A VH and VL pair on a periplasmic binding protein domain, step by step

One glutamate stands out on the face of the target studied here: it lies on a strand, carries a negative charge, and has a phenylalanine and several small or greasy side chains close by. The target is a periplasmic binding protein domain-containing protein from an Acidobacteriota bacterium, and the binder is an antibody Fv made of VH and VL. Structures and outcomes alike are computed, not measured: each effect comes from a structure prediction model's score for the interface. Whether any of these designs binds is unknown.

Target sequence: MICRMKRLRVVVSLITQDNDFQVEQAAAAEDAARKLGVDVEILYADSDSIQQSQQVLSFVKAKPESRPDGIILEPVGGPALPQVARAAVAENIAWVVLNRDIGYVKELRNKFSAPFFL

Starting design: VH: EVQLQQSGPELVKPGASVKISCKASGYTDTFQHFNWVKQSPEKSLEWIGEMKELILKATYNQNFKAKATLTVDQSSSTAYMQLKSLTSEDSAVYYCARLFRPFIFSNPPEPDVWGTGTTVTVSS VL: DIQMTQSPASLSASVGATVTITCRTSENLGIRVAWYQQRQGKSPQLLVYAVDNLADGVPSRFSGSGSGTQYSLKINSLQSEDVARYYCQHHGYRHVTFGGGTQLEIK

A model of the two together, with the target as the first chain:
């Protein structure tokens, strides 16, 4: 008998892969996801806020089976994509904004332990 | 089960272009990450790039940025790779694949899936 | 650029032997290392992912290990169907790299 269990799925939207800080954040997010049994998708906006919005919105508007349970956003520029955030919350997608890096491992463990945090 | 169906073998002249297709099938509602891999006659494997179907974003190995163009038709879940300015060094087997990533989105959890390969032969 | 140097390039061993293939890397790859088997005339198939997890359907005689810059694939109780070419692989955030491969033969 094969039992398929649905894992929580989190999208992590980062600004770029072009510096060591962002690379370490992505690695920490994947390590935390492995330890917590959570699926993670890392997106890079290439420092383009319009691209970030389009990428994240594609996940919010995906079919329910492809939709994430949560989104962690490191916003490009100032705004934290308020229109996309409202769309995500309307679909019961947890929305978390990173304003300052304090370590993805610690923050991800907290968020994955309490799904649907905003 | 997810399958990747690749287009058939190509025999082309130097300087020409070729476009290889890869159709995903198997009753899945999840998005695909279409990877392309070159296998030389010496059996080395080189990753060419990845098309993330859901967000229409291609990422390339820098060694292939001038050689390859990746596209996808979301309505048919068919990925394409165009190779241009072909030389004898481009003669290889080209695979499309959904490469396993730890903790990547899949529903159900995805196995690694490879196409059967497309042989491209550039005449000398 | 990440480099993955696989050794040995070829290897011959008797049925029942234990063999080890090593992949050395130019930088710490963490858990993002996999191993592939390619039988002649076939597509590559995943054997091990995230360093030490067996893919579904892979016999338990295969195992992976390693950390930092050195990773290994071990095959216990070698069988005739294990004749294949083996590759280590790194699946990074925006780049995938394969090792040069190891051809395994039976004596």
């Amino acid at each position: 008998m094969i039992c398929r269990m649905k894992r929580l799925r989190v999208v992590v939207s980062l600004i770029t892969q072009d510096n060591d800080f962002q690379v370490e954040q992505a690695a920490a997010a994947e390590d935390a996801a492995r330890k917590l049994g959570v699926d993670v998708e890392i997106l890079y906006a290439d420092s383009d806020s319009i691209q970030q919005s389009q990428q994240v919105l594609s996940f919010v508007k995906a079919k329910p089976e492809s939709r994430p349970d949560g989104i962690i956003l490191e916003p490009v520029g100032g705004p934290a994509l308020p229109q996309v955030a409202r769309a995500a919350v309307a679909e019961n997608i947890a929305w978390v904004v990173l304003n300052r890096d304090i370590g993805y491992v610690k923050e991800l463990r907290n968020k994955f332990s309490a799904p649907f945090f905003l | 089960e997810v399958q990747l169906q690749q287009s058939g073998p190509e025999l082309v002249k130097p300087g020409a272009s070729v476009k290889i297709s890869c159709k995903a099938s198997g009753y899945t509602d999840t998005f695909q990450h279409f990877n392309w891999v070159k296998q030389s006659p010496e059996k080395s494997l080189e990753w060419i790039g990845e098309m993330k179907e859901l967000i229409l974003k291609a990422t390339y190995n820098q060694n292939f940025k001038a050689k390859a163009t990746l596209t996808v038709d979301q309505s048919s879940s068919t990925a394409y790779m165009q190779l241009k300015s072909l030389t004898s060094e481009d003669s290889a087997v080209y695979y499309c694949a959904r490469l396993f990533r730890p903790f990547i989105f899949s529903n159900p959890p995805e196995p690694d899936v490879w196409g059967t390969g497309t042989t491209v032969t550039v005449s000398s | 650029d990440i480099q993955m140097t696989q050794s040995p390039a070829s290897l011959s061993a008797s049925v029942g032997a234990t063999v080890t293939i090593t992949c050395r890397t130019s930088e710490n790859l963490g858990i993002r290392v996999a191993w592939y088997q390619q039988r002649q005339g076939k597509s590559p198939q995943l054997l091990v992912y995230a360093v030490d997890n067996l893919a579904d359907g892979v016999p338990s005689r295969f195992s992976g290990s390693g950390s930092g810059t050195q990773y290994s694939l071990k095959i216990n109780s070698l069988q005739s169907e294990d004749v294949a070419r083996y590759y280590c692989q790194h699946h990074g955030y925006r780049h995938v790299t394969f090792g040069g491969g190891t051809q395994l033969e039976i004596k």

Residues are numbered sequentially along each chain. The glutamate is target Glu41. In the starting model, VH Lys52 forms a salt bridge with it, while VH Phe31, Leu54 and Ile55 cover target Phe59. VH Phe103 and Phe105 lie along the strands, and VL Arg32 and Tyr93 meet the helix that carries target Glu30. Each step below is tried on the parent sequence, meaning the best design so far.

The first step joins F103P in VH to R94L in VL. The pair ranks lower than the starting design, which remains the parent sequence. VH Phe103, in the third heavy loop, packs against target Arg7, Ala33, Arg34, Val38 and Asp39, and its backbone pairs with that of Val40. VL Arg94 rests on target Gln17. Neither new side chain is placed reliably. Proline lacks the aromatic ring and the backbone NH of an ordinary residue, which may cost contacts at 103, but the two substitutions are not separated.

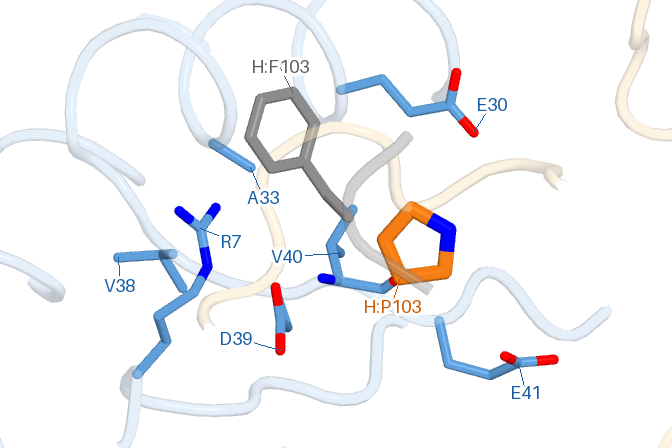
VH F103P laid onto the earlier design's pose, old side chain gray, new one orange, with target residues including Arg7, Arg34's neighbor Ala33, Asp39 and Val40 in blue. Each close-up shows one of several predicted models, with close polar atoms joined by dashes; the text follows the consensus of the predictions, so the two can differ.

The second step changes two VL residues, R32L and Y93N. This design scores below the parent sequence, which stays. Arg32 makes a salt bridge with target Glu30, and Tyr93 packs on Ala26, Ala27, Glu30 and Tyr44. The model gives no dependable position for either replacement. Leucine has no charge to offer Glu30, and asparagine is smaller than tyrosine and has no ring, so either change could plausibly contribute.

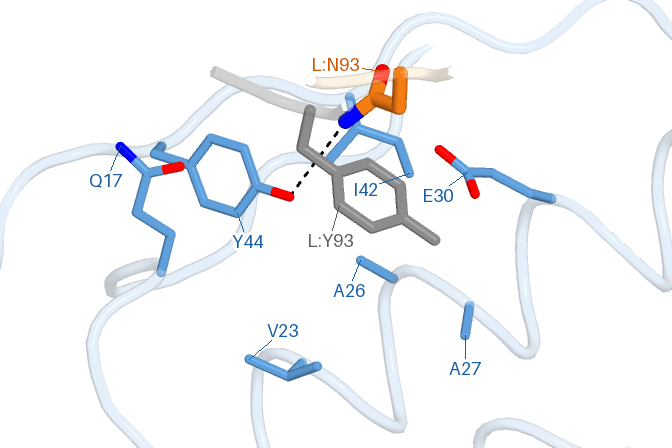
VL Y93N beside target Ala26, Ala27, Glu30 and Tyr44.

Next comes a single VH substitution, L54F. It is predicted to bind more weakly, and the parent sequence is kept. Leu54, in the second heavy loop, sits on target Ser58, Phe59 and Ala62. Phenylalanine is also greasy, so lost hydrophobicity is an unlikely cause; its greater bulk may fit poorly here, though its modelled position is uncertain.

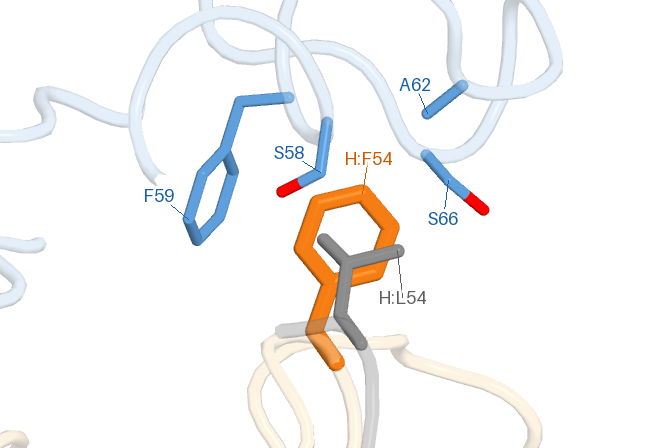
VH L54F beside target Ser58, Phe59, Ala62 and Ser66.

The following step pairs S106N with D112A, both in the third heavy loop. The design ranks higher and becomes the parent sequence. Ser106 only grazes target Asp39, whereas Asn106 hydrogen-bonds to Arg9 and to the backbone of Glu65. VH Phe103 also gains packing on Glu30. Residue 112 has no steady target contact before or after, so the contacts point toward Asn106, whose longer polar side chain probably helps. No variant tests it alone.

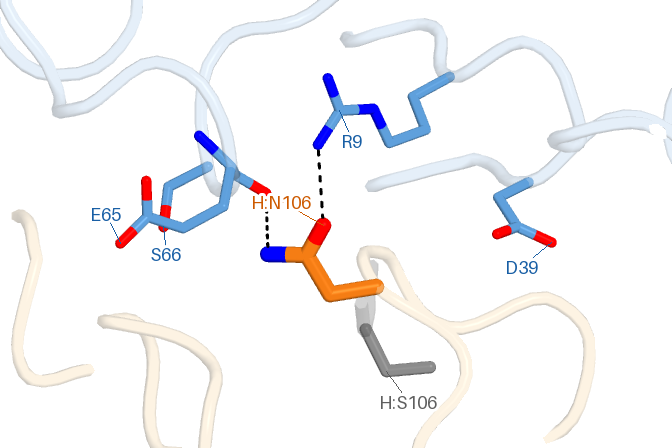
VH S106N beside target Arg9, Asp39, Glu65 and Ser66.

On this new parent, F103W and N106H are tried together in VH. The result scores below the parent sequence, which is retained. Phe103 now packs on target Glu30 and Arg34 and keeps its backbone pairing with Val40; Asn106 holds its two hydrogen bonds. Both replacements are poorly defined in the model. Tryptophan is aromatic but larger, so size may be a problem at 103, while histidine puts the bonds made by Asn106 at risk. The shares of the two cannot be told apart.

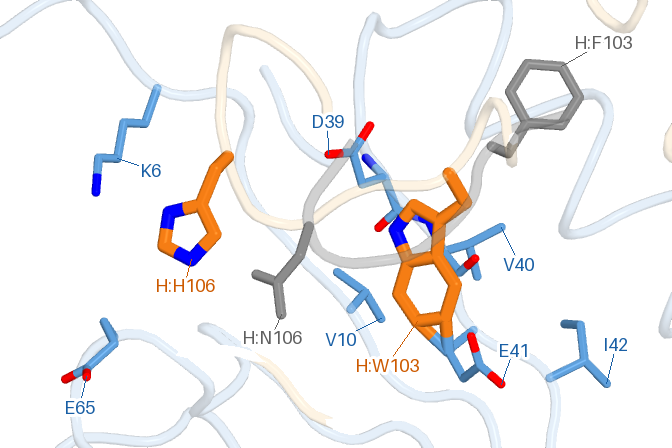
VH F103W and N106H beside target Val10, Asp39, Val40, Glu41 and Glu65.

T30D, in the first heavy loop, is then tested alone. It scores level with the parent sequence, so nothing is carried forward. Thr30 packs on target Lys63 and hydrogen-bonds to Ser66. Asp30 keeps the bond to Ser66 but not the packing on Lys63, and Phe103 loses its contact with Glu30. The surviving hydrogen bond may explain why so little changes.

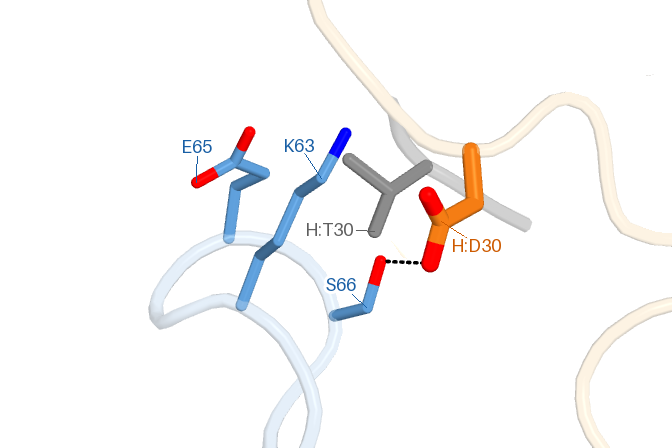
VH T30D beside target Lys63, Glu65 and Ser66.

Another step combines L54D in VH with Y93L in VL. It ranks far lower, and the parent sequence stands. Leu54 packs on target Phe59, and Tyr93 on Ala26, Ala27 and Glu30. Neither new residue settles into a trustworthy position. Aspartate brings a charge to a greasy contact, a likely penalty, while leucine gives up the aromatic ring at 93. How much each costs remains open.

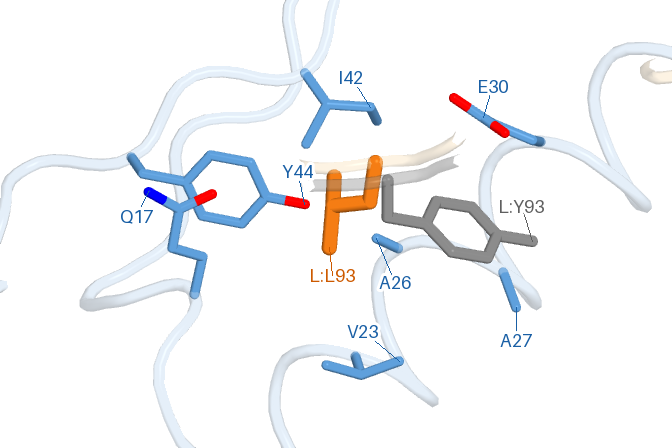
VL Y93L laid onto the earlier design's pose, beside target Ala26, Ala27, Glu30 and Tyr44.

F103Y in VH and R32K in VL are the next pair. Together they are predicted to bind much more weakly, and the parent sequence is unchanged. Phe103 packs on target Glu30 and Arg34, and Arg32 forms its salt bridge with the same Glu30. These are the mildest replacements yet at both positions: tyrosine keeps the ring and lysine keeps the positive charge. The contacts do not explain so large a drop, since neither new side chain is placed with confidence.

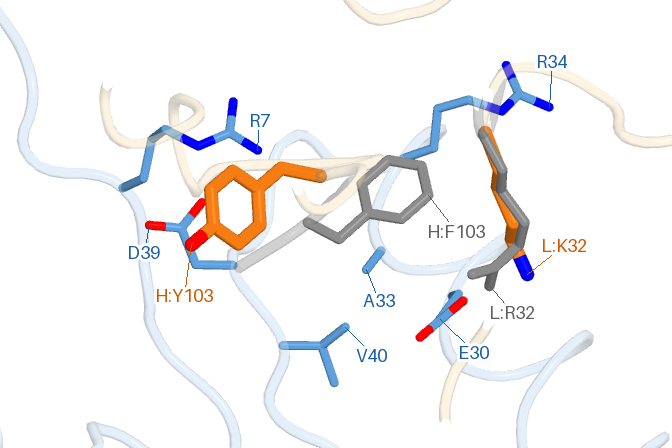
VH F103Y and VL R32K laid onto the earlier design's pose, beside target Glu30, Arg34, Asp39 and Val40.

D29S, a lone substitution in the first heavy loop, follows. It ranks about even with the parent sequence, which is kept. Asp29 merely grazes target Glu65, and Ser29 has no steady contact; Leu54 picks up packing on Ala62. Aspartate and glutamate are both negative, so little attraction was probably there to lose.

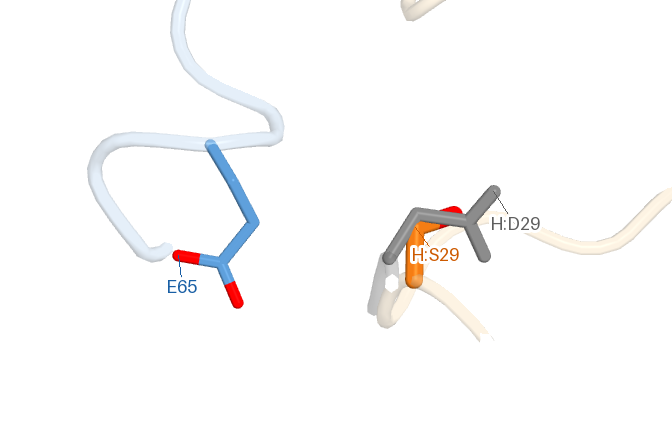
VH D29S beside target Glu65.

T28S and F103I, both in VH, are made together. The design scores far below the parent sequence and is set aside. Thr28 has no steady target contact, whereas Phe103 packs on Glu30 and Arg34 and pairs through its backbone with Val40. That makes 103 the likelier source of the loss, perhaps because isoleucine has no aromatic ring, though the pair is never split and the new positions are uncertain.

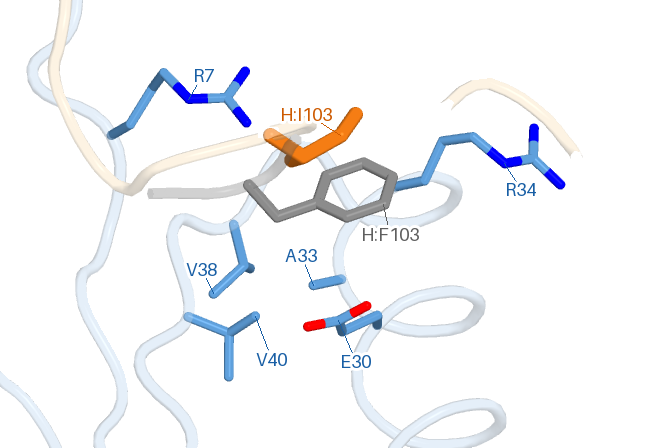
VH F103I laid onto the earlier design's pose, beside target Glu30, Ala33, Arg34 and Val40.

R32T in VL is tried with no partner. It ranks far lower, leaving the parent sequence as it was. Arg32 makes a salt bridge with target Glu30, and uncharged threonine cannot replace it. Here the loss belongs to position 32 alone, and the missing charge is the probable reason.

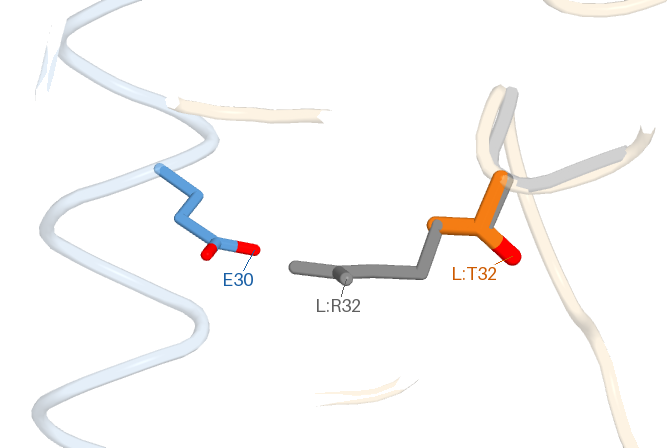
VL R32T laid onto the earlier design's pose, beside target Glu30.

F31N, again a single substitution, is in the first heavy loop. It is predicted to bind far more tightly and becomes the parent sequence. Phe31 packs on target Phe59; Asn31 still does, and adds a hydrogen bond to Glu41. Around it, VH Asp29 gains a salt bridge with Arg9 and a hydrogen bond to Ser66, and Thr28 packs on Glu65. There are costs: Lys52 loses its salt bridge with Glu41, and Phe105 loses packing on Arg9 and Phe59. A polar side chain beside Glu41 probably suits that charge better than a purely greasy one.

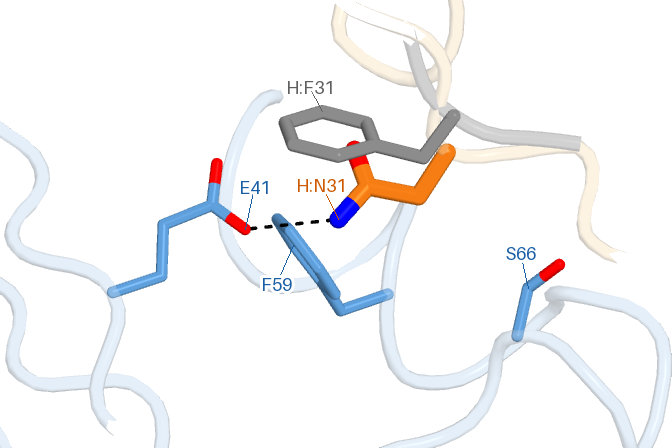
VH F31N beside target Glu41, Phe59 and Ser66.

With Asn31 in place, K52W and L54H are made together in VH. The design ranks far below the parent sequence, which holds. Lys52 now only grazes target Glu41 and Ile42, while Leu54 packs on Ser58, Phe59 and Ala62. Neither replacement has a reliable position. Tryptophan removes a positive charge near Glu41, and histidine is more polar than leucine at a largely greasy contact; both could hurt, in unknown proportion.

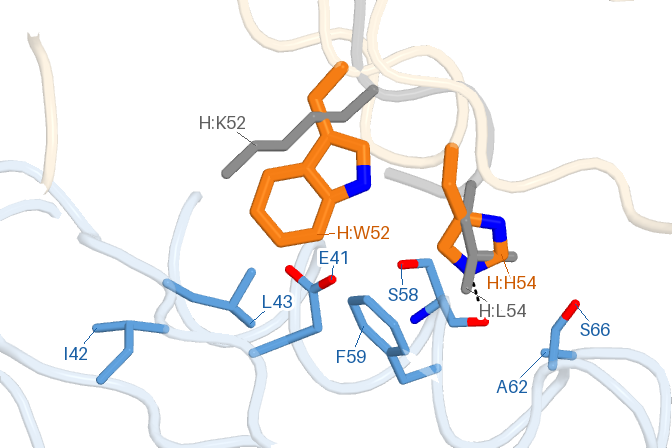
VH K52W and L54H beside target Glu41, Ile42, Ser58, Phe59 and Ala62.

K52R and I104S, both in VH, form another pair. The design scores above the parent sequence and replaces it. Arg52 makes a salt bridge with target Glu41 and a hydrogen bond to the backbone of Ile42, where Lys52 had only grazed both. Residue 104 is marginal throughout: isoleucine grazes Asp39 and Val40, serine only Asp39. Phe105 gains packing on Arg9, Val10 and Val11, while Thr28 loses Glu65 and Asp29 loses its salt bridge with Arg9. The restored charge pairing probably helps, but I104S is not tested separately.

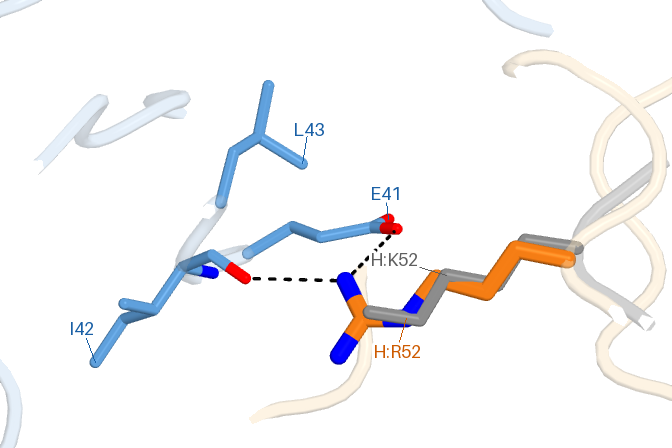
VH K52R beside target Glu41, Ile42 and Leu43.

The steps end here, and this last parent sequence is the best of the series, ranking far above the starting design. It carries S106N, D112A, F31N, K52R and I104S, all in VH. Its modelled interface is held with moderate confidence, and the hydrogen bonds first seen for Asn106 are not among its listed contacts.

Final design: VH: EVQLQQSGPELVKPGASVKISCKASGYTDTNQHFNWVKQSPEKSLEWIGEMRELILKATYNQNFKAKATLTVDQSSSTAYMQLKSLTSEDSAVYYCARLFRPFSFNNPPEPAVWGTGTTVTVSS VL: DIQMTQSPASLSASVGATVTITCRTSENLGIRVAWYQQRQGKSPQLLVYAVDNLADGVPSRFSGSGSGTQYSLKINSLQSEDVARYYCQHHGYRHVTFGGGTQLEIK

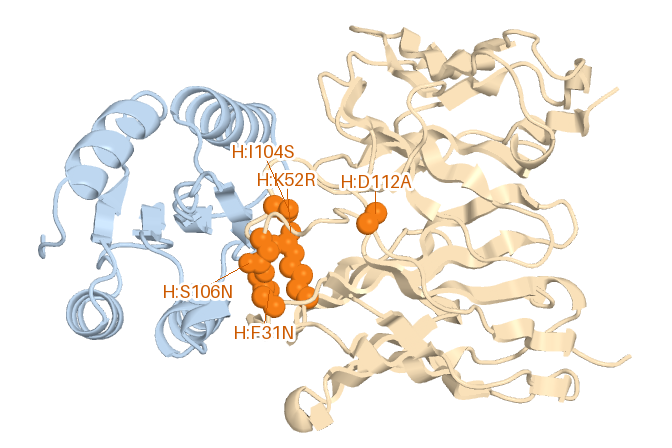
The whole final complex, target pale blue and binder pale orange, with the side chains that differ from the start as orange spheres.

What this target wants, as far as the predictions go, is charge and polarity placed around its glutamates and greasy side chains between them. At Glu41 they favor asparagine at VH 31, the clearest single gain, and arginine at VH 52, with some doubt because I104S came with it. At Glu30 they favor arginine at VL 32; threonine alone costs a great deal, and leucine and lysine also fared badly, though in company. VH 54 is best left as leucine over Phe59 and Ala62: phenylalanine alone ranks lower, and designs with aspartate or histidine do worse still. Phenylalanine at VH 103 is favored too, since every design with proline, tryptophan, tyrosine or isoleucine there loses, but each had a second change. The same caution applies to keeping tyrosine at VL 93. VH 29 and 30 look tolerant, though both were tested before Asn31 arrived. The predictions advise against removing the positive charge facing Glu30, or putting a charge where Leu54 meets Phe59.